Nanobody edits against a Caldisphaera phosphoesterase

The target is a phosphoesterase from Caldisphaera, possibly one domain of it.

Target sequence: MNLMILGVISDTHDNLINLNKIINEMKKYNVDMLIHLGDFVSPFTLKKIGEELNNIKIYAVYGNNDGDKLYLKKIANEYKIVLEEQPLILKIDEHKLFIFHGYNSSEETVEIAKSIAKSKIYSAVFFGHTHKPYLDFINGILILNPGDASGILNRPTFALIKYPSFSPKIIYME

Starting nanobody, numbered sequentially rather than by an antibody scheme: QVQLVESGGGLVQVGGSLRLSCVVSGSISSFDIMGWYRQAPGKRREMVADIDDDGSTKYAGSVKGRFTISRDNAKKTSYLQMNNVKPEDTGVYYCRLVAGLVYWGQGTQVTVSS

Computed backbone of the complex, before any changes:
């Protein structure tokens, strides 16, 4: 089976120092693909991601704090980053990944993620917004929030996922 | 303290085979990647193969189909089977482990002769 390592980050909130540490950690694992779940917030943050990870596929959704959407889209196009309004359905081989940032409250966002996982249509459901790591399986379907990359509310975190097994790990940064 | 010790390097004829081993001592996490890198004289160290703890593998394009990485989790050992070797496979081969930190072995020389 062909190993891929997926990096999943969210809520970077322009903390470029913590972002750089996370990028360096992902490089240690030879990450093959990055998924950003939104709340960059500025185009400068997206530009840094595109520059540092120019050799891999990058998929992203907008978050609720991503106000400069037109400029973010311009930067995404420049670095061939797939950036879309939530939700994004990413297909890898026979697997579908449901990717969104979140809606309304943290509690509602988690309930939406669980409901989508219960549909059994998807191999994984990734969400952000809550700034809290979340890791669970429902009927063998991975539900994951990588947590807060910025570290504003909690320790900075991100996730690594081994593919095709969908084996996840939340990485807590110092 | 985690240490990596490579063995099995040496001289091999073009088209021949060689098997490298890397033994890991110390404690490692359950989310790890074992791998092999190589460095030819005057060139950058490059990835050859990675293997996760479930046995899924990734190969550099230059070795795909000729090299096979495997691991024995009970012995904490990875193996690189090198078949149909070419002159460009000459270099120092390094075992690599990523388990929170990045660990490297000392390297073992592989020389492919005609």
């Amino acid at each position: 089976m062909n190993l891929m390592i997926l990096g999943v980050i969210s809520d970077t909130h322009d903390n470029l120092i913590n972002l750089n540490k996370i990028i360096n950690e992902m490089k240690k694992y030879n990450v093959d693909m990055l998924i950003h779940l939104g709340d960059f917030v500025s185009p400068f943050t997206l530009k840094k991601i595109g520059e540092e990870l120019n050799n891999i596929k990058i998929y992203a959704v907008y978050g609720n704090n991503d106000g400069d959407k037109l400029y973010l889209k311009k930067i995404a196009n420049e670095y061939k980053i797939v950036l879309e309004e939530q939700p994004l359905i990413l297909k890898i081989d026979e697997h579908k990944l449901f990717i969104f940032h979140g809606y309304n409250s943290s509690e509602e966002t988690v309930e939406i993620a669980k409901s989508i996982a219960k549909s059994k249509i998807y191999s994984a459901v990734f969400f952000g917004h809550t700034h809290k790591p979340y890791l669970d399986f429902i009927n063998g379907i991975l539900i994951l929030n990588p947590g807060d990359a910025s570290g504003i509310l909690n320790r900075p975190t991100f996730a690594l996922i081994k593919y095709p097994s969908f084996s996840p790990k939340i990485i807590y940064m110092e | 303290q985690v240490q990596l010790v490579e063995s099995g390097g040496g001289l091999v004829q073009v088209g021949g085979s060689l098997r490298l081993s890397c033994v890991v001592s110390g404690s490692i996490s359950s989310f790890d990647i074992m791998g092999w890198y190589r460095q030819a004289p005057g060139k950058r160290r490059e990835m050859v193969a990675d293997i996760d703890d479930d046995g899924s593998t990734k190969y550099a394009g230059s070795v795909k189909g000729r090299f096979t990485i495997s691991r024995d989790n009970a012995k904490k050992t990875s193996y690189l089977q090198m078949n149909n070797v070419k002159p460009e496979d000459t270099g120092v081969y390094y075992c690599r482990l990523v388990a929170g930190l990045v660990y490297w072995g000392q390297g073992t020389q592989v020389t492919v002769s005609s």

All structures and binding effects here are computed, not measured.

Round 1. The starting nanobody is the first template, the design on which edits are made, and it takes p.Ser29Asn and p.Asp32Glu in CDR1 with p.Arg96Ser in CDR3. Ser29 has no lasting target contact, the binder's Asp32 hydrogen-bonds through its backbone to target Lys162, and Arg96 bonds to the backbone of target Lys28. The variant ranks far worse. It has no reliable placement on the target. Serine is probably too short to replace arginine's bond, but the edits cannot be judged separately.

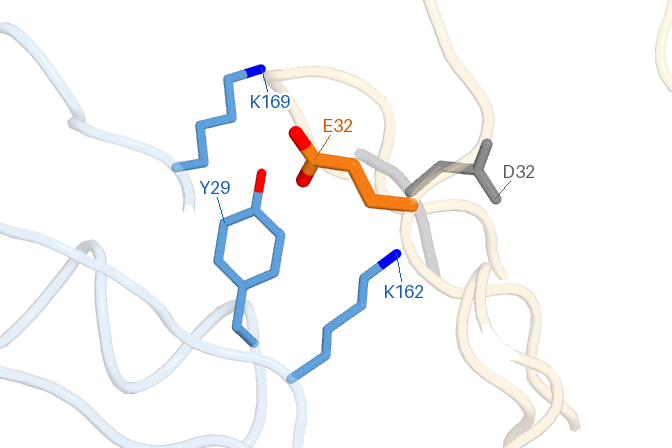
Edit p.Asp32Glu, overlaid on the template's pose near target Tyr29, Lys162 and Lys169, with the old side chain gray, the new one orange and target residues blue. Each close-up shows one of several predicted models, with close polar atoms joined by dashes; the text counts only contacts that most of the models share.

Round 2. The single edit p.Val102Tyr replaces a CDR3 valine that rests against Lys28 in a target helix. It is expected to hurt binding badly. No dependable binding geometry emerges, perhaps because the large ring does not fit where the compact valine sits.

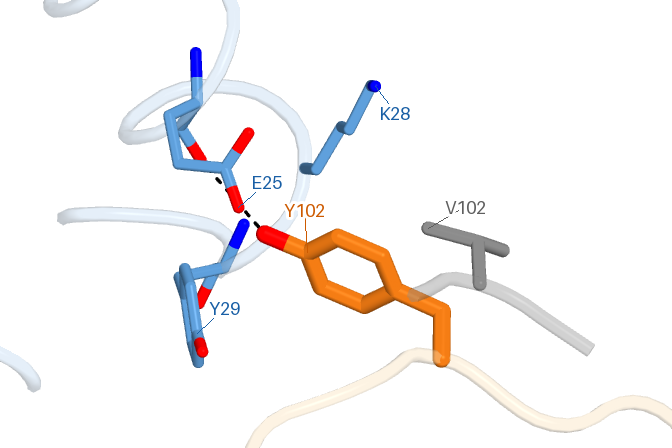
Edit p.Val102Tyr beside target Glu25, Lys28 and Tyr29.

Round 3. This round combines p.Asp32Glu with p.Asp50Ser and p.Asp52Glu in CDR2. The binder's Asp32 has its backbone bond to target Lys162, Asp50 hydrogen-bonds to target Asn30, and Asp52 lies against target Leu3 and Lys162. Together they rank far worse. The complex is too uncertain to read. Both glutamates keep their charge but carry it farther out, which may disturb a close fit.

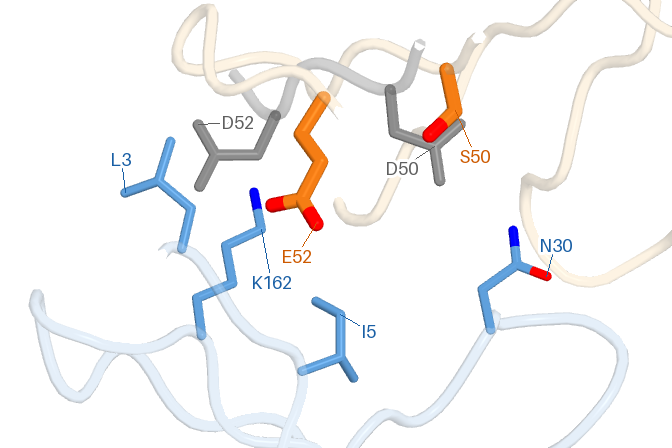
Edits p.Asp52Glu and p.Asp50Ser with target Leu3, Ile5, Asn30 and Lys162.

Round 4. With p.Val102Leu, the valine touching target Lys28 becomes a longer aliphatic residue. This too ranks far below the template, and its position on the target is unresolved. Since leucine and tyrosine both fare poorly, valine's small, beta-branched shape may matter more than hydrophobicity alone.

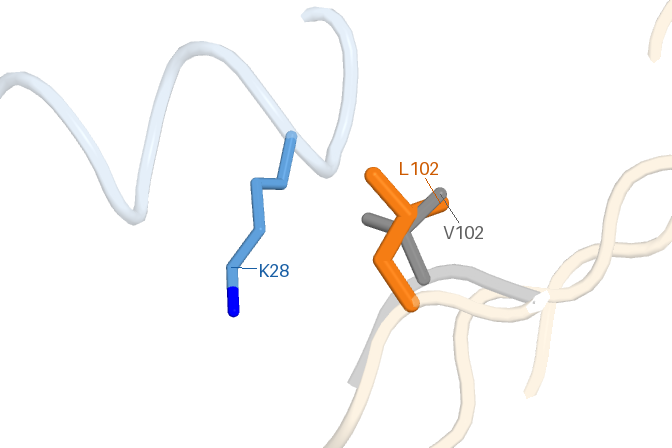
Edit p.Val102Leu next to target Lys28.

Round 5. The edits are p.Asp54Gly and p.Lys58Leu in CDR2 and p.Gly100Asp in CDR3. Asp54 only grazes target Ser165 and Ser167, and the backbone of Gly100 bonds to target Tyr29. Lys58 forms a salt bridge with the target's Asp32 and a hydrogen bond to the backbone of its Asn30. The set is expected to hurt greatly. No credible complex is predicted. Leucine can make neither of lysine's polar interactions, a plausible cause that is not tested alone.

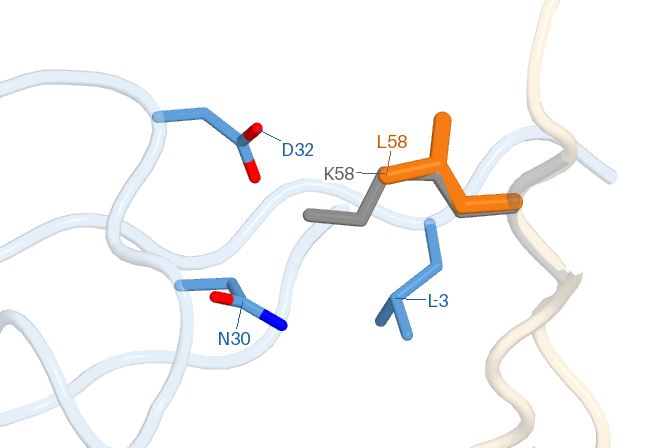
Edit p.Lys58Leu, overlaid on the template's pose near target Leu3, Asn30 and Asp32.

Round 6. Here p.Ser56Phe in CDR2 accompanies p.Gly100Pro. Ser56 touches target Leu3, and Gly100 makes its backbone bond to target Tyr29. The pair ranks better and becomes the template. Phe56 spans target Leu3 and Pro164, while Pro100 keeps the bond and adds packing against target Lys169 and Ile171. The binder's Ile33 now reaches target Ile5, though Asp50 loses its bond to target Asn30. More buried nonpolar surface and a stiffer CDR3 could each contribute.

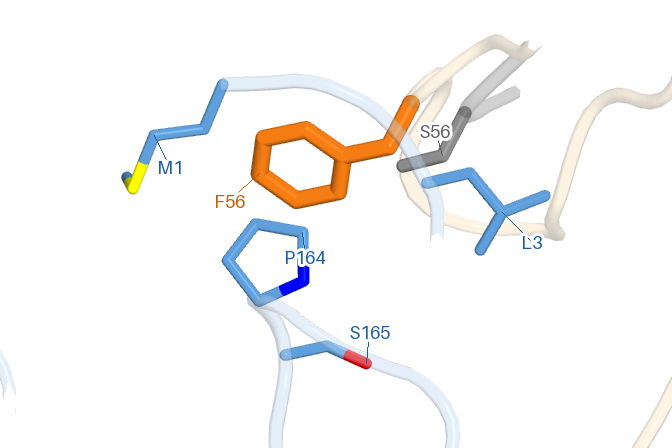
Edit p.Ser56Phe among target Met1, Leu3, Pro164 and Ser165.

Round 7. The edit p.Ile51Ser changes a CDR2 residue in marginal contact with target Leu3. It ranks worse. Serine's contact is just as faint, so the interface does not explain the drop. This position usually faces a nanobody's core, where a bulky side chain may support the loop.

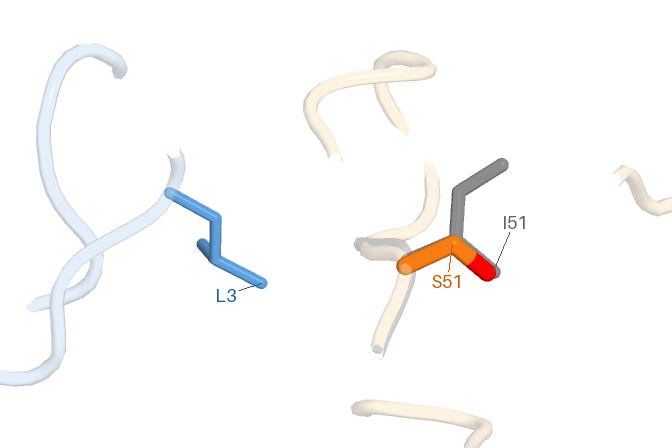
Edit p.Ile51Ser near target Leu3.

Round 8. Next come p.Phe56Trp and p.Val102Ala. Phe56 covers target Leu3 and Pro164, and Val102 now leans on target Tyr29. The combination is expected to hurt considerably. Trp56 keeps both partners and adds target Met1, whereas Ala102 has no persistent contact. The lost valine packing is the more visible suspect, although tryptophan may share the cost.

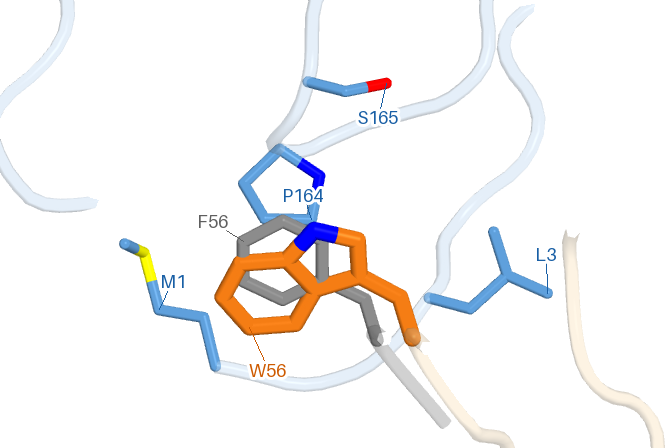
Edit p.Phe56Trp with target Met1, Leu3, Pro164 and Ser165.

Round 9. In CDR1, p.Phe31Leu removes a ring lying across target Leu160, Lys162, Ser167, Pro168 and Lys169. The ranking is essentially unchanged, and the template stays. Leu31 makes no sustained contact, while the binder's Asp32 trades its backbone bond to target Lys162 for a salt bridge. Either that compensates, or the ring contributes less than its broad footprint suggests.

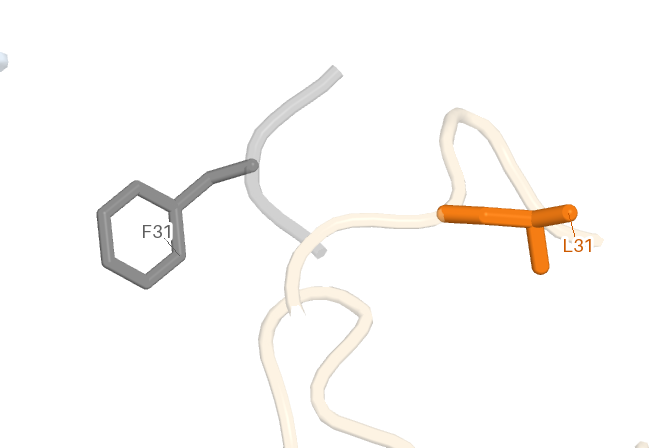
Edit p.Phe31Leu, with the old binder overlaid on the new pose and no target residue close enough to draw.

Round 10. The edit p.Asp54Thr takes the charge off a residue that brushes target Ser165 and Ser167. It is expected to make little difference and is not kept. Thr54 just skims Ser165, suggesting that this peripheral position has no need of an acid.

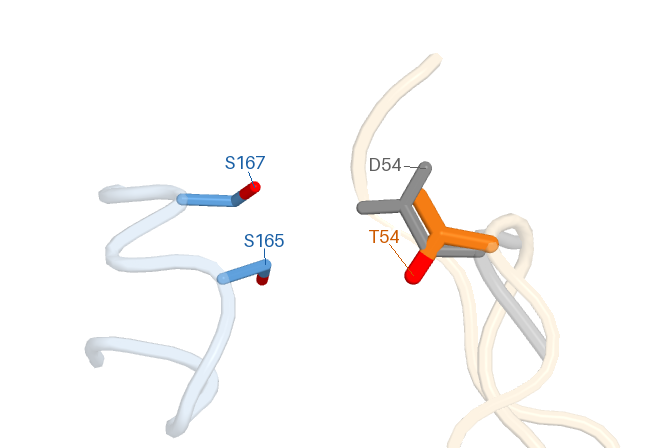
Edit p.Asp54Thr beside target Ser165 and Ser167.

Round 11. This round pairs p.Phe31Val with p.Asp52Trp. Phe31 lies across the target surface around Lys162 and Lys169, and Asp52 touches target Leu3. The variant ranks about level with the template, which is retained. The nanobody shifts, Val31 loses contact, and Trp52 settles against target Ile5, Tyr29 and Lys162. The binder's Ile33 moves off target Ile5 onto Tyr29, and Asp50 regains its bond to target Asn30. Gains and losses appear to cancel.

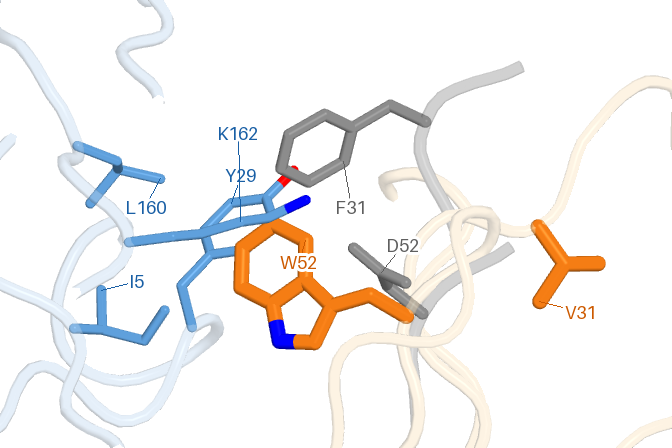
Edits p.Asp52Trp and p.Phe31Val, with the old binder overlaid on the new pose, near target Ile5, Tyr29, Leu160 and Lys162.

Round 12. The edit p.Asp53Trp replaces the CDR2 aspartate that forms a salt bridge with target Lys162. On its own, it ranks far worse. The prediction settles on no clear arrangement. Losing the charge pair, adding a bulky ring, or both probably account for this.

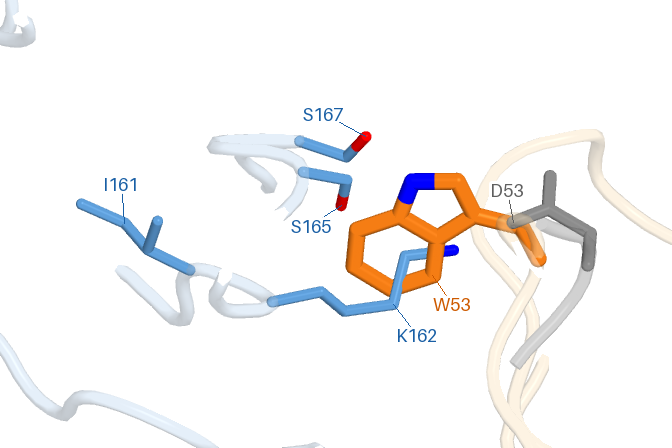
Edit p.Asp53Trp, overlaid on the template's pose near target Ile161, Lys162, Ser165 and Ser167.

Round 13. In CDR3, p.Val98Ile adds one carbon to a side chain resting on target Tyr29. The edit is expected to help and is carried forward. Ile98 has the same partner, and Arg96 loses its bond to the backbone of target Lys28 in this model. No new contact explains the gain, but isoleucine may fill the space against the ring more fully.

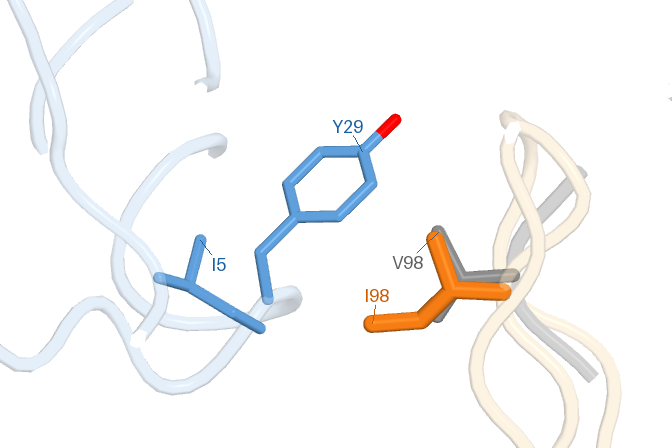
Edit p.Val98Ile with target Ile5 and Tyr29.

Round 14. CDR2 receives p.Ile51Tyr, p.Asp54Ser and p.Lys58Arg. Ile51 and Asp54 only glance against target Leu3 and Ser165, respectively, while Lys58 touches Leu3 and pairs with the target's Asp32. The variant ranks better, and all three edits enter the template. Tyr51 and Ser54 remain peripheral. Arg58 keeps the salt bridge, packs against target Leu3 and Ile5, and bonds to the backbones of target Tyr29 and Asn30. The binder's Asp32 gains a hydrogen bond to Tyr29 and a salt bridge with target Lys162, as Phe31 sheds contacts. Arginine's broad hydrogen-bonding head is an appealing explanation, but no variant isolates it.

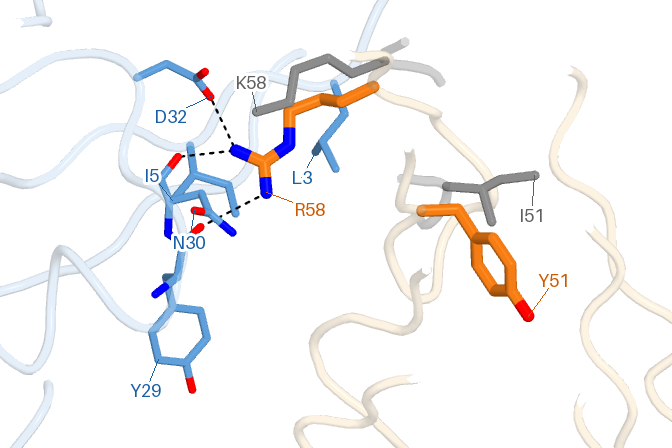
Edits p.Lys58Arg and p.Ile51Tyr with target Leu3, Ile5, Tyr29, Asn30 and Asp32.

Round 15. The edits are p.Asp32Gln and p.Arg96Gly. The binder's Asp32 bonds to target Tyr29 and pairs with target Lys162 and Lys169, and Arg96 again reaches the backbone of target Lys28. A large drop in ranking follows. The variant cannot be placed with any certainty. Neutral glutamine cannot form salt bridges and glycine has no side chain to offer, so either loss could be responsible.

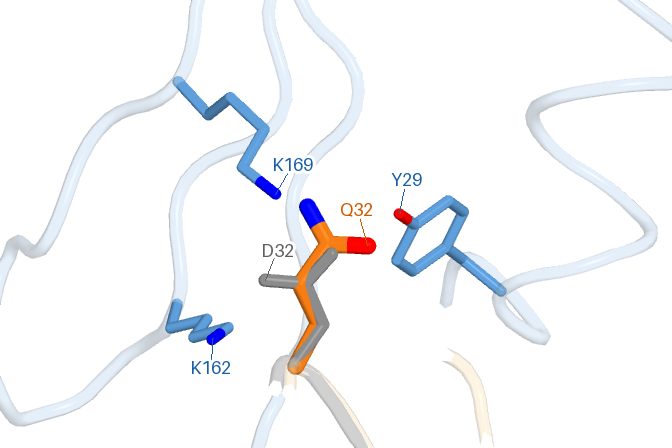
Edit p.Asp32Gln, overlaid on the template's pose near target Tyr29, Lys162 and Lys169.

Round 16. Here p.Ile33Arg in CDR1 joins p.Phe56Ile. Ile33 sits against target Ile5 and Tyr29, and Phe56 against target Leu3 and Pro164. These edits are expected to hurt severely. The docking is left undefined. Arginine would bring charge into a largely nonpolar spot, and isoleucine may cover less than the ring does.

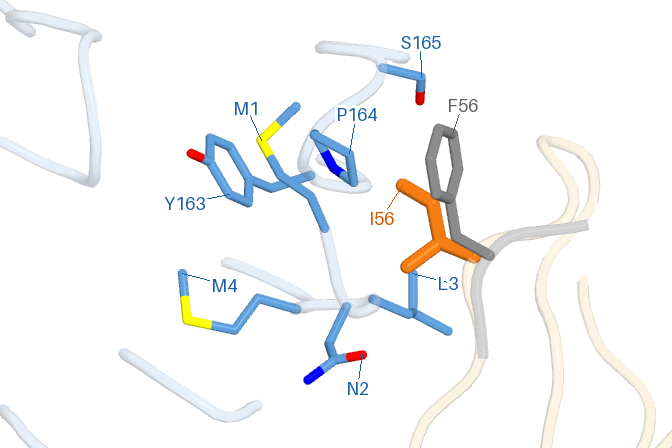
Edit p.Phe56Ile, overlaid on the template's pose near target Met1, Leu3, Tyr163 and Pro164.

Round 17. The edits p.Phe56Ser, p.Arg58Lys and p.Pro100Gly restore starting residues. Phe56 covers target Leu3 and Pro164, Arg58 holds its network around the target's Asp32, and Pro100 now only brushes target Lys28. The variant ranks far worse, with no trustworthy complex to inspect. This supports the three template residues as a group without showing which matters most.

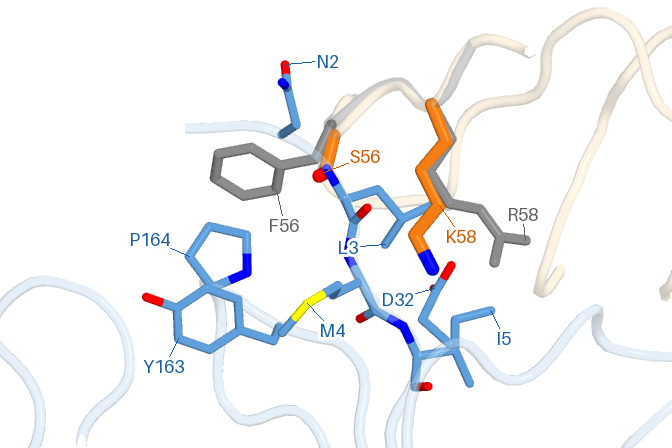
Edits p.Arg58Lys and p.Phe56Ser, overlaid on the template's pose near target Leu3, Ile5, Asp32 and Pro164.

Round 18. This round applies p.Ser54Asp, p.Phe56Arg and p.Ile98Trp. Ser54 grazes target Ser165, Phe56 lies on target Leu3 and Pro164, and Ile98 meets target Lys28 and Tyr29. The set is expected to hurt substantially. Its binding mode is indeterminate. Earlier templates tolerate Asp54, so a charge on the nonpolar patch or an oversized residue at 98 is the likelier cause.

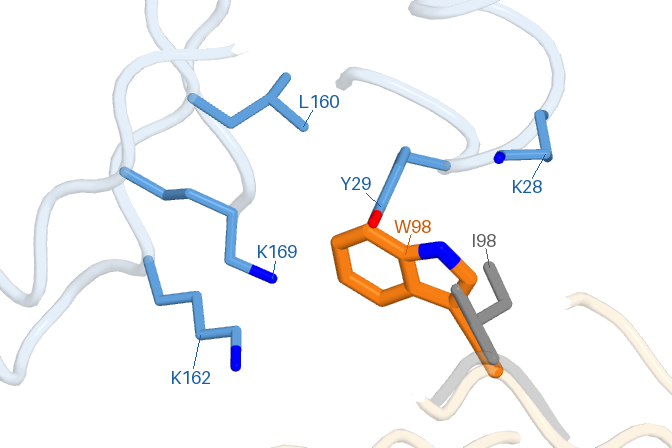
Edit p.Ile98Trp, overlaid on the template's pose near target Lys28, Tyr29, Leu160, Lys162 and Lys169.

The best design is the template from round 14, carrying p.Ile51Tyr, p.Asp54Ser, p.Ser56Phe, p.Lys58Arg, p.Val98Ile and p.Gly100Pro. It ranks far better than the starting nanobody, and its interface is predicted with confidence.

Final sequence: QVQLVESGGGLVQVGGSLRLSCVVSGSISSFDIMGWYRQAPGKRREMVADYDDSGFTRYAGSVKGRFTISRDNAKKTSYLQMNNVKPEDTGVYYCRLIAPLVYWGQGTQVTVSS

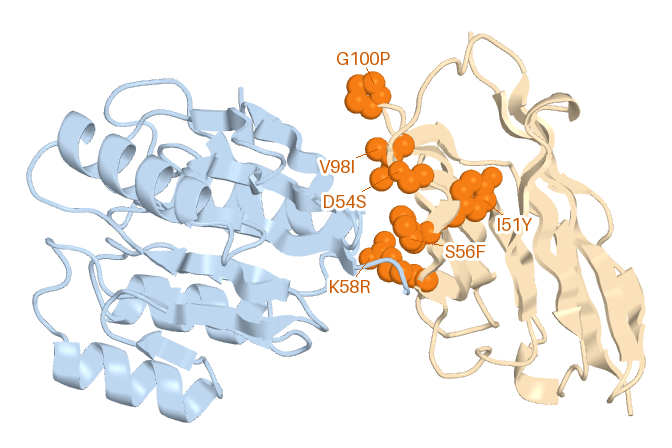
The whole final complex, with the target pale blue, the binder pale orange and side chains that differ from the start as orange spheres.

The predictions favor a binder that covers this target's nonpolar patches and matches the charges around them. Phenylalanine at binder position 56 suits target Leu3 and Pro164, and isoleucine at 33 suits target Ile5 and Tyr29. Against target Lys28 and Tyr29, compact branched residues are preferred: isoleucine at 98 and valine at 102. Aspartates at binder positions 32 and 53 meet target Lys162, with the former also reaching Lys169, while arginine at 58 pairs with the target's Asp32. Hydrogen bonds complete the modelled interface, from Tyr37 to target Asn30, from Arg96 to the backbone of target Lys28, and between the backbones of Thr57 and target Leu3.

Binder positions 31 and 54 appear tolerant. Support for Phe56, Arg58, Pro100 and Tyr51 comes only from combined edits. The predictions argue most directly against enlarging Val102, replacing Asp53 with a bulky neutral residue, or shrinking position 51 to serine. Less directly, they discourage altering the binder's Asp32 or Arg96, removing the positive charge at 58, or placing charge at 33 or 56.